# A minibinder for a PqqD-family protein from Runella

The target is a PqqD-family protein from Runella, possibly one domain of it. The binder is a 91-residue minibinder.

Target sequence: MDISPTQKFKLSSNQVSSSLDNETIILNHDAGVYYGLDEVGTLVWEQLQQNPATVEELTKVIVEEFDIDESTCENDIKALLKELMDEKLVEPVY

Starting binder sequence: SLHKMYRISASEPVSLRDILEEYENGKPESASDVVKKFLASHLGPNGDYDKAIKEVDELIKEEKDPERKAFFEKVKKVLEEFRDYLKSLQQ

Predicted structure:
């Protein structure tokens, strides 16, 4: 699925998370499953905890923090968001 | 490849103390790794968080090294956050 540049995403309400040492552990209550996010995924998750965001907004934050090629970062963030949506941890905002 | 999301799969029961001893020579890479392994071995949404927290409290009481004690406090905080969330859903 293609993600439009203006599509905002937010965290699902069916989860709880805790961040330690720049990594994140997430419980999806409905699924009864735990997930882990590494350092880059944690920063994405933490941005979404503050407010809904678009891929462009998330990419800007990550590129500034990790000094990563912007187009590679954008593609990886899209992939992460798709994985998070598949697990019902993230939802689009309409 | 710049990020990784992964499921934490269930494993055979292992105590938090045993997990820490298993990594004592190389140190855990992060508190997150210790908590992930503990969750994999003991807990799901129906896990006994109160028992797990009590185990961590006993480790905190025994520990004299401030760095290791602070580490156990981080582990306890994660367990308490998840416990409190799950309890709030039962009300």
């Amino acid at each position: 699925m293609d993600i439009s540049p203006t599509q905002k995403f937010k965290l699902s309400s069916n989860q709880v998370s805790s961040s330690l040492d720049n990594e994140t552990i997430i419980l999806n209550h409905d699924a009864g499953v735990y997930y882990g996010l590494d350092e880059v995924g944690t920063l994405v998750w933490e941005q979404l905890q503050q407010n809904p965001a678009t891929v462009e907004e998330l990419t800007k934050v990550i590129v500034e923090e990790f000094d990563i090629d912007e187009s590679t970062c954008e593609n990886d963030i899209k992939a992460l968001l798709k994985e998070l949506m598949d697990e019902k941890l993230v939802e689009p905002v309409y | 490849s710049l990020h990784k999301m992964y499921r934490i799969s269930a494993s055979e029961p292992v105590s938090l103390r045993d997990i820490l001893e298993e990594y004592e020579n190389g140190k855990p890479e992060s508190a997150s790794d210790v908590v992930k392994k503990f969750l994999a071995s003991h807990l799901g949404p129906n896990g006994d968080y109160d028992k797990a927290i009590k185990e961590v409290d006993e480790l905190i009481k025994e520990e004299k090294d401030p760095e290791r004690k602070a580490f156990f406090e981080k582990v306890k905080k994660v367990l308490e956050e998840f416990r409190d969330y799950l309890k709030s859903l039962q009300q």

Structures and binding outcomes alike are computed here, not measured, so read every effect below as a prediction.

## The site

The target offers two neighbouring surfaces. One is a pair of strands, roughly Q15 to L27 and G32 to L37, with greasy and aromatic side chains (V16, I25, L27, Y34, Y35) beside the acidic D21 and E23. The other is helical, where V40, C73, A79, L80 and L84 sit among the acids D76, E83 and E87.

In the starting model, the binder's N-terminal segment spans both. L2 and H3 pack on the helices, M5 reaches L37, E83 and L84, and Y6 and I8 pair backbone to backbone with G36 and Y34. Binder helix 4 covers the first strand: K74 pairs with D21, and F82 packs on V16, S17, S18, I25 and Y34. Helix 2 adds K36, which pairs with E23.

Each variant below is compared with the incumbent, the best design so far.

## S9->I, L43->P, D50->E, A70->K

Classify the variant carrying S9->I, L43->P, D50->E and A70->K as affinity-enhancing, affinity-reducing, or neutral toward the target.

Prediction: Neutral. S9 (loop), D50 (helix 3) and A70 (helix 4) have no steady target contact before or after replacement. L43, in a loop, only grazes the target's Y34, and P43 does the same. The likely reason is that these positions contribute little to the interface. The starting design remains the incumbent.

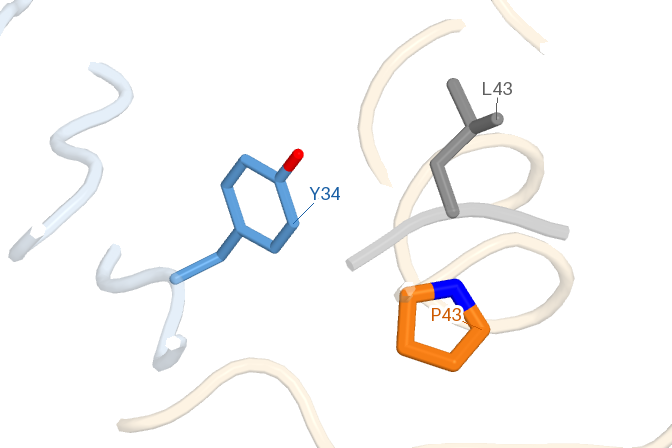
Close-up of L43->P, with the old side chain gray, the new one orange and the target's Y34 blue. In every panel, a dashed line is a polar contact in that particular model; only those that persist from model to model count as bonds in the text.

## L43->G

Does replacing loop residue L43 with glycine raise binding?

Prediction: It doesn't; binding is flat. L43's slight touch on Y34 disappears, since glycine has no side chain to make it. Nearby, P45 picks up packing on the target's L27. Presumably the lost touch was too weak to matter. The incumbent is unchanged.

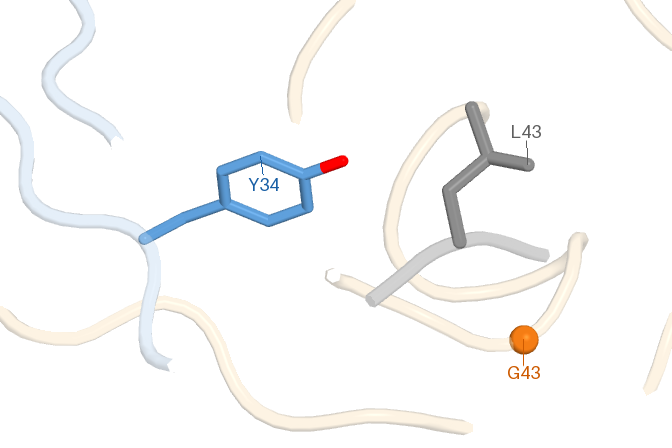
Close-up of L43->G beside the target's Y34.

## G44->K, K74->F

Characterise the effect on binding of G44->K, in a loop, together with K74->F, on helix 4.

Prediction: Strongly unfavourable; binding suffers badly. K74 packs on the target's L20 and forms a salt bridge with D21. F74 keeps the packing but, being uncharged, cannot keep the salt bridge, a plausible source of the loss. Position 44 has no steady contact either way, though the pair leaves its share untested. Neither replacement is kept.

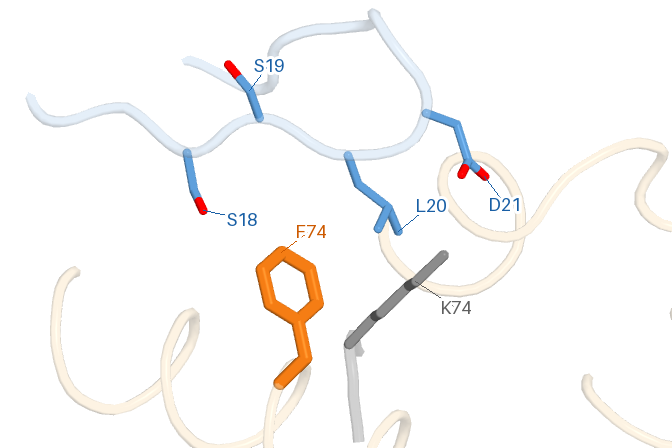
Close-up of K74->F with the target's S18, S19, L20 and D21.

## V78->Y, F82->L

Both positions lie on helix 4. Classify the V78->Y, F82->L variant as affinity-enhancing, affinity-reducing, or neutral.

Prediction: Affinity-reducing. Y78 looks productive: where V78 packs on S18, it packs on L20 and D21 and hydrogen-bonds to D21. L82, however, has no steady contact, whereas F82 packs on V16, S17, S18, I25 and Y34. Losing that aromatic bulk probably outweighs the gain, but the pair cannot prove it. The incumbent stands.

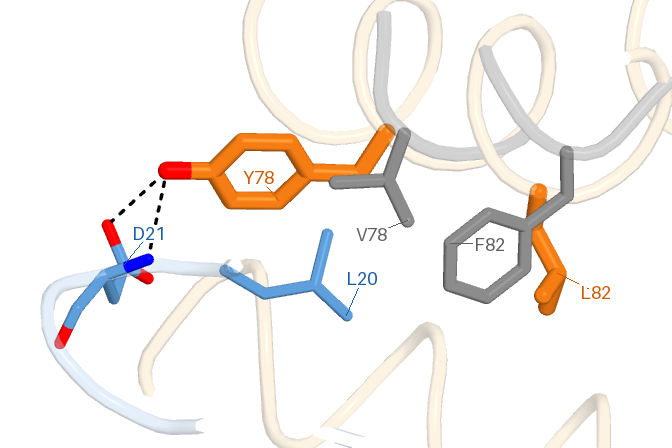
Close-up of V78->Y and F82->L near the target's L20 and D21, with the old binder laid onto the new pose.

## M5->F, Y6->E

These neighbours sit on the binder's first strand. Does the M5->F, Y6->E variant raise binding?

Prediction: It does. M5 packs on L37, E83 and L84; F5 holds all three and adds Y35, L80, E87 and L89. E6 retains the backbone pairing with G36 and the packing there. The broader aromatic side chain at position 5 may explain the gain, although the two replacements are not separated. Both carry forward into a new incumbent.

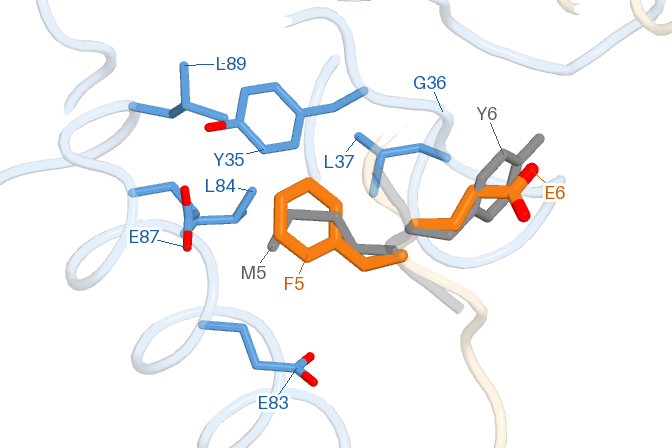
Close-up of M5->F and Y6->E with the target's Y35, G36, L37, E83, L84, E87 and L89.

## K4->G, R7->K, L39->I, V78->A

Characterise the effect on binding of K4->G (loop), R7->K (strand 1), L39->I (helix 2) and V78->A (helix 4).

Prediction: Unfavourable; binding suffers. G4 keeps one backbone hydrogen bond to D38 but loses the backbone pairing and the packing there. K7 still packs on V33 and Y35, and gains a salt bridge with E87. I39 gives up L39's packing on Y34 for faint touches on L20 and I25, while A78 exchanges S18 for L20. Reduced side-chain packing may be the cause, with no single replacement identified. None is adopted.

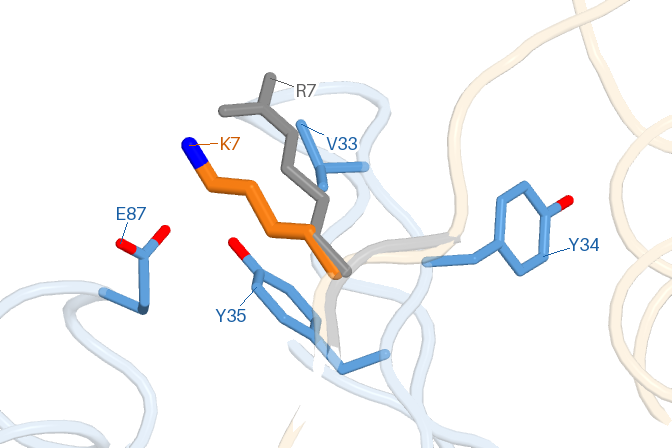
Close-up of R7->K with the target's V33, Y34, Y35 and E87.

## K4->R, F82->H

Classify the variant combining K4->R, in the N-terminal loop, with F82->H, on helix 4.

Prediction: Neutral. R4 preserves K4's backbone hydrogen bonds and packing at D38, and it is also positively charged. H82 keeps packing on V16 and Y34, loses it on S17, S18 and I25, and gains hydrogen bonds to S18 and Y34. Those polar contacts may offset the lost packing. The incumbent remains.

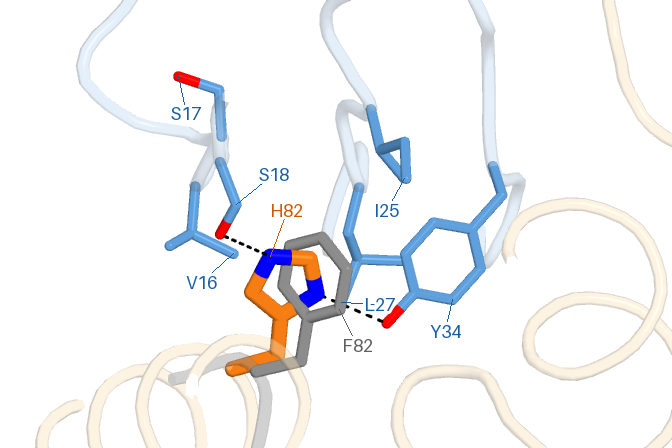
Close-up of F82->H with the target's V16, S17, S18, I25, L27 and Y34.

## F5->Y, S30->P

Does F5->Y, on strand 1, joined by S30->P, in the loop before helix 2, raise binding?

Prediction: It doesn't; it lowers it. Y5 hydrogen-bonds to E87 but no longer packs on L80 or L89. P30 packs on L20 and D21, where S30 only grazes D21, yet nearby S32 loses its hydrogen bond to E23 and V35 its packing on L20 and I25. The extra polar group at position 5 may suit this greasy pocket less well, but S30->P could equally be responsible. F5 and S30 stay.

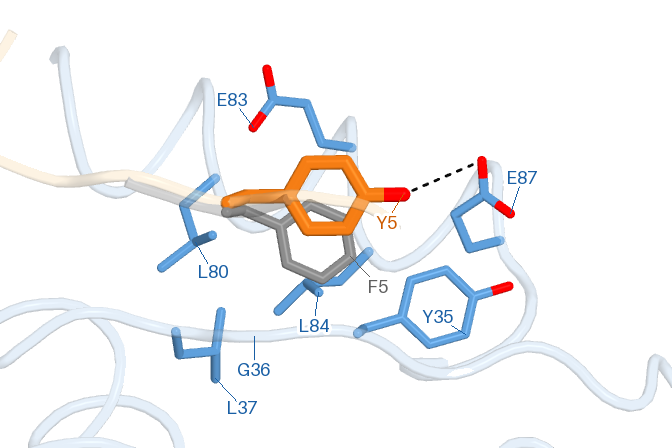
Close-up of F5->Y with the target's Y35, G36, L37, L80, E83, L84 and E87.

## R7->I, S30->T, S32->A, E81->D

Characterise the effect of R7->I (strand 1), S30->T (loop), S32->A (helix 2) and E81->D (helix 4).

Prediction: Favourable; binding improves. I7 packs on Y35 but drops V33. T30 brushes E23 rather than D21. A32 keeps packing on E23 without S32's hydrogen bond, and D81 keeps E81's hydrogen bond to S18 while also packing on it. These mixed changes do not clearly explain the gain. All four replacements enter the new incumbent.

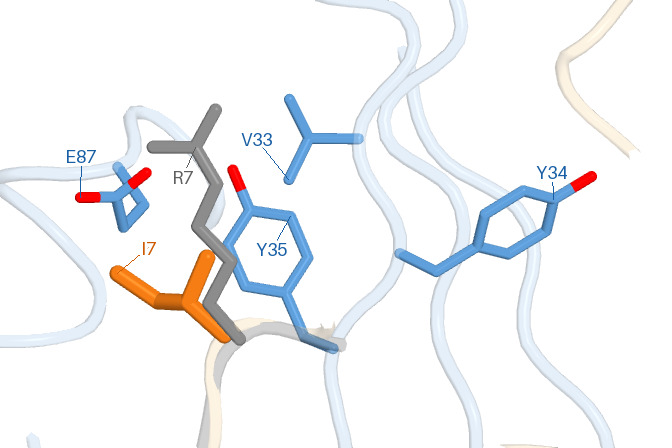
Close-up of R7->I with the target's V33, Y34, Y35 and E87.

## L2->V, F5->M, Y49->S, L86->V

Classify the variant with L2->V (loop), F5->M (strand 1), Y49->S (helix 3) and L86->V (helix 4).

Prediction: Strongly affinity-reducing. L2 packs on I68, T72, C73 and D76 and makes a backbone hydrogen bond to D76; V2 only grazes D38. M5 loses E87 and L89, S49 loses Y49's hydrogen bond to Y34, and V86 barely reaches L27. Smaller side chains probably leave the surface less well covered, but the four effects are entangled. The incumbent holds.

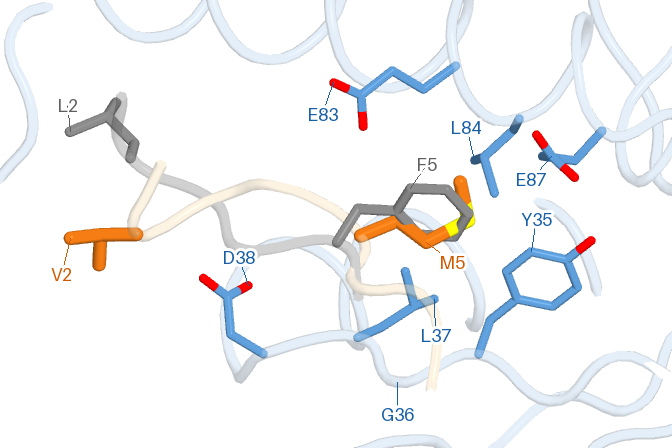
Close-up of L2->V and F5->M with the target's Y35, G36, L37, D38, E83, L84 and E87.

## F5->E, L86->Y

Does F5->E, on strand 1, with L86->Y, on helix 4, raise binding?

Prediction: It doesn't; it lowers it greatly. F5's packing vanishes, leaving E5 with only a backbone pairing to Y34. Y86 keeps L27 and adds H29. The modelled pose shifts, and L2 leaves I68 and T72 for Y35, L37 and E83. A negative charge is a poor match for a site containing E83 and E87, a likely reason for the loss. Both replacements are dropped.

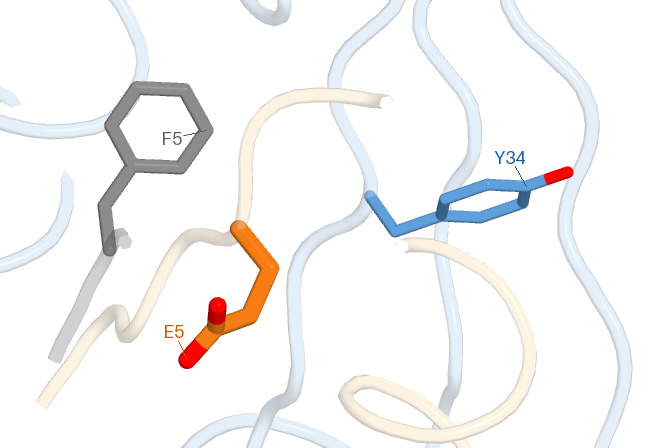
Close-up of F5->E near the target's Y34, with the old binder laid onto the new pose.

## F5->T, G44->H

Characterise the effect on binding of F5->T, on strand 1, alongside G44->H, in a loop.

Prediction: Unfavourable; binding suffers. T5 packs only on L37, with a hydrogen bond to E83, in place of F5's wide packing. H44 loses G44's backbone hydrogen bond to Y34 and makes only light touches on H29, G32 and Y34. Threonine's small size may leave much of the pocket uncovered, though position 44 could contribute. The incumbent is unchanged.

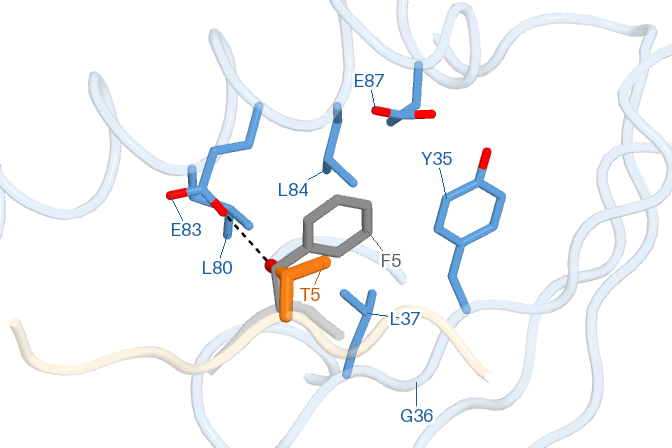
Close-up of F5->T with the target's Y35, G36, L37, L80, E83, L84 and E87.

## H3->N, F5->N

Classify the H3->N, F5->N variant, which alters the loop and first strand at the N-terminus.

Prediction: Affinity-reducing. H3 packs on V40, D76, A79 and L80 and hydrogen-bonds to D76 and E83; N3 has only a backbone pairing with G36. N5 merely brushes V33 and Y34. The pose shifts, pulling L2 off I68 and T72. Small polar side chains probably cannot replace this packing, but the two positions are not resolved. H3 and F5 remain.

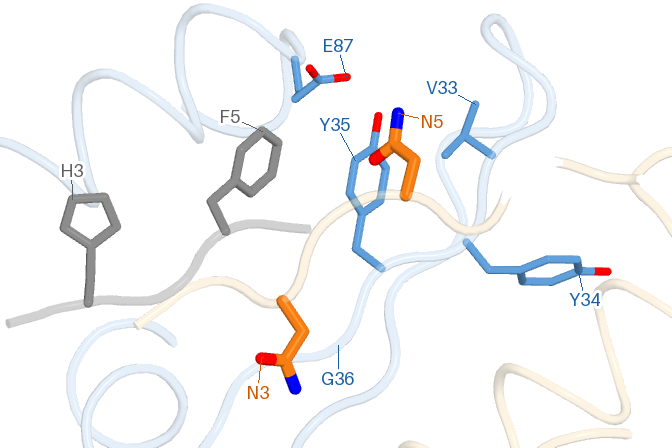
Close-up of H3->N and F5->N with the target's V33, Y34, Y35, G36 and E87, the old binder laid onto the new pose.

## F82->L

Does F82->L, on helix 4, raise binding?

Prediction: It doesn't; it lowers it. F82 packs on V16, S17, I25 and Y34, whereas L82 only grazes V16, L27 and Y34. Y85 also loses its packing on H29. With one replacement, the effect belongs to position 82: leucine is greasy too, so the aromatic ring's size and shape seem to matter. F82 stays.

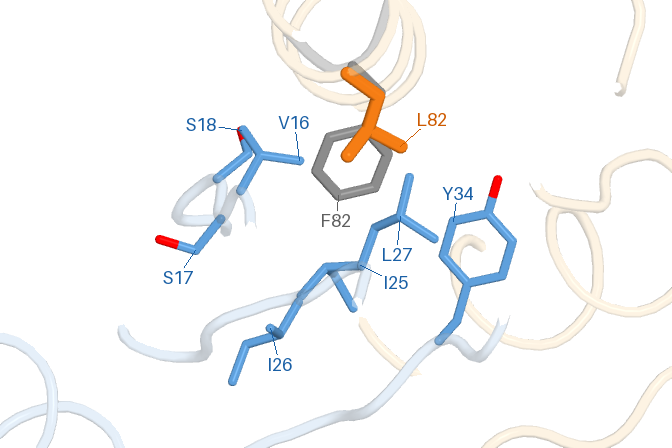
Close-up of F82->L with the target's V16, S17, S18, I25, I26, L27 and Y34.

## L2->E

Characterise the effect of L2->E, in the N-terminal loop, on binding.

Prediction: Unfavourable; binding suffers. E2 loses every steady contact L2 has with I68, T72, C73 and D76. Neighbouring H3 loses its hydrogen bonds to D76 and its packing on A79. A negative side chain is probably unwelcome beside D76 and cannot replace leucine's greasy packing. The incumbent keeps L2.

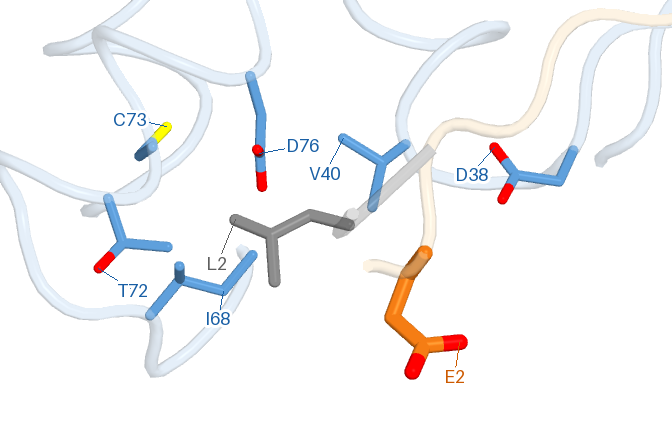
Close-up of L2->E with the target's D38, V40, I68, T72, C73 and D76.

## F5->W, A32->E

Classify the variant pairing F5->W, on strand 1, with A32->E, on helix 2.

Prediction: Strongly affinity-reducing. W5 packs only on Y35, losing L37, E83, L84, E87 and L89. E32 still packs on E23 but places like charges together. L2 and H3 also lose contacts on the helical side. Tryptophan may be too bulky for the space phenylalanine fills, though A32->E clouds the comparison. Neither replacement is kept.

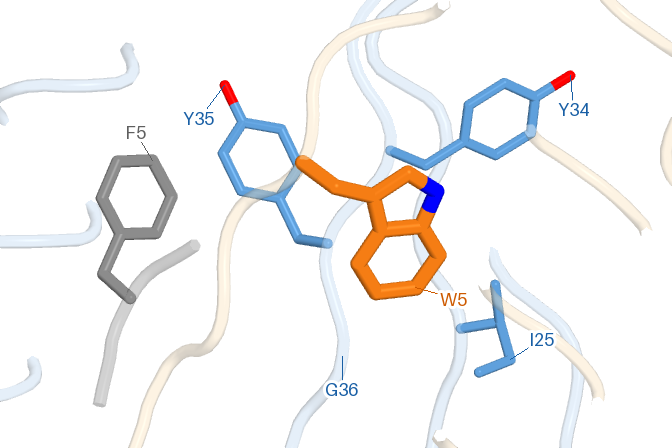
Close-up of F5->W with the target's I25, Y34, Y35 and G36, the old binder laid onto the new pose.

## A31->P, F71->V

Does A31->P, at the start of helix 2, with F71->V, on helix 4, raise binding?

Prediction: It does. Yet P31 only grazes L20 and D21, where A31 packs on L20, and position 71 has no steady contact before or after. Elsewhere, T30 gains a hydrogen bond to E23, and K77 gains them to S18 and the backbone of S19. Those polar contacts may help, but why these replacements bring them is unclear. Both join the incumbent.

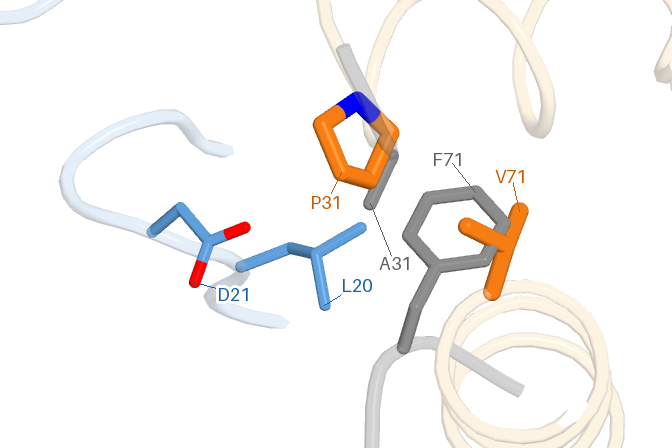
Close-up of A31->P and F71->V with the target's L20 and D21.

## P28->L

Characterise the effect of P28->L, in the loop before helix 2, on binding.

Prediction: Favourable; binding improves. Neither P28 nor L28 has a steady target contact. The one recorded gain is nearby, where T30 now packs on E23. That hardly accounts for the result, so the cause stays open. L28 is carried forward.

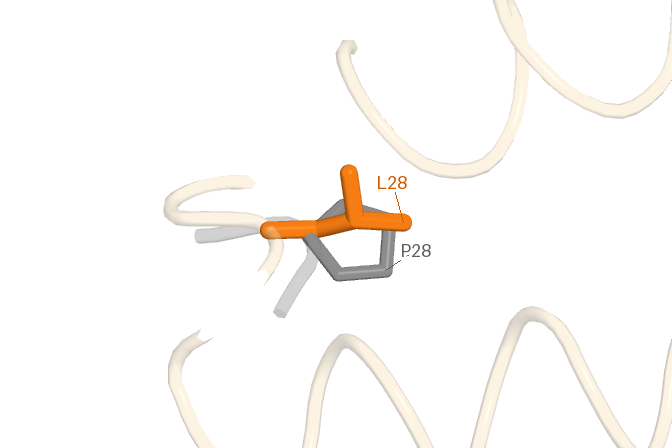
Close-up of P28->L, with no target residue close enough to be drawn.

## The best design

The last incumbent is the best overall, and is predicted to bind far better than the starting design. It carries M5->F, Y6->E, R7->I, P28->L, S30->T, A31->P, S32->A, F71->V and E81->D.

Best binder sequence: SLHKFEIISASEPVSLRDILEEYENGKLETPADVVKKFLASHLGPNGDYDKAIKEVDELIKEEKDPERKAVFEKVKKVLEDFRDYLKSLQQ

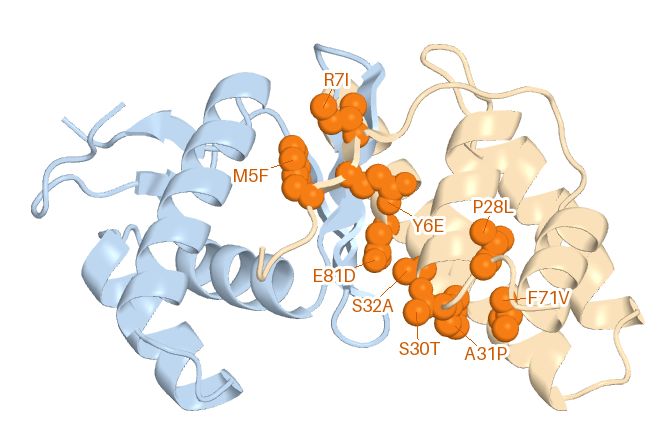
The whole complex, target pale blue and binder pale orange, with side chains that differ from the start as orange spheres.

## What this target wants from a binder

The predictions favor a greasy N-terminal anchor. Position 2 wants leucine against I68, T72 and C73; glutamate alone there is predicted to weaken binding. Position 5 appears to want phenylalanine, which spans Y35, L37 and L84. Variants with M, Y, W, T, N or E in its place all fall short, though each includes another replacement. H3 seems useful for both packing and hydrogen bonds, on less certain evidence.

On helix 4, position 82 wants an aromatic side chain against V16, I25 and Y34. Leucine alone is predicted to be worse, while histidine holds level when paired with K4->R. Positive charge suits the acidic edge: K74 meets D21, and K36 meets E23. Losing K74 coincides with a large predicted drop, but G44->K is present too.

Avoid putting acidic side chains into the contacts near D76, E83 and E87, or shrinking the large greasy ones. Acid is not barred everywhere: E6 sits in the best design, where its backbone pairs with G36. Position 43 tolerates proline and glycine. The gains around positions 28 to 32 are worth keeping, but the contacts do not yet explain them.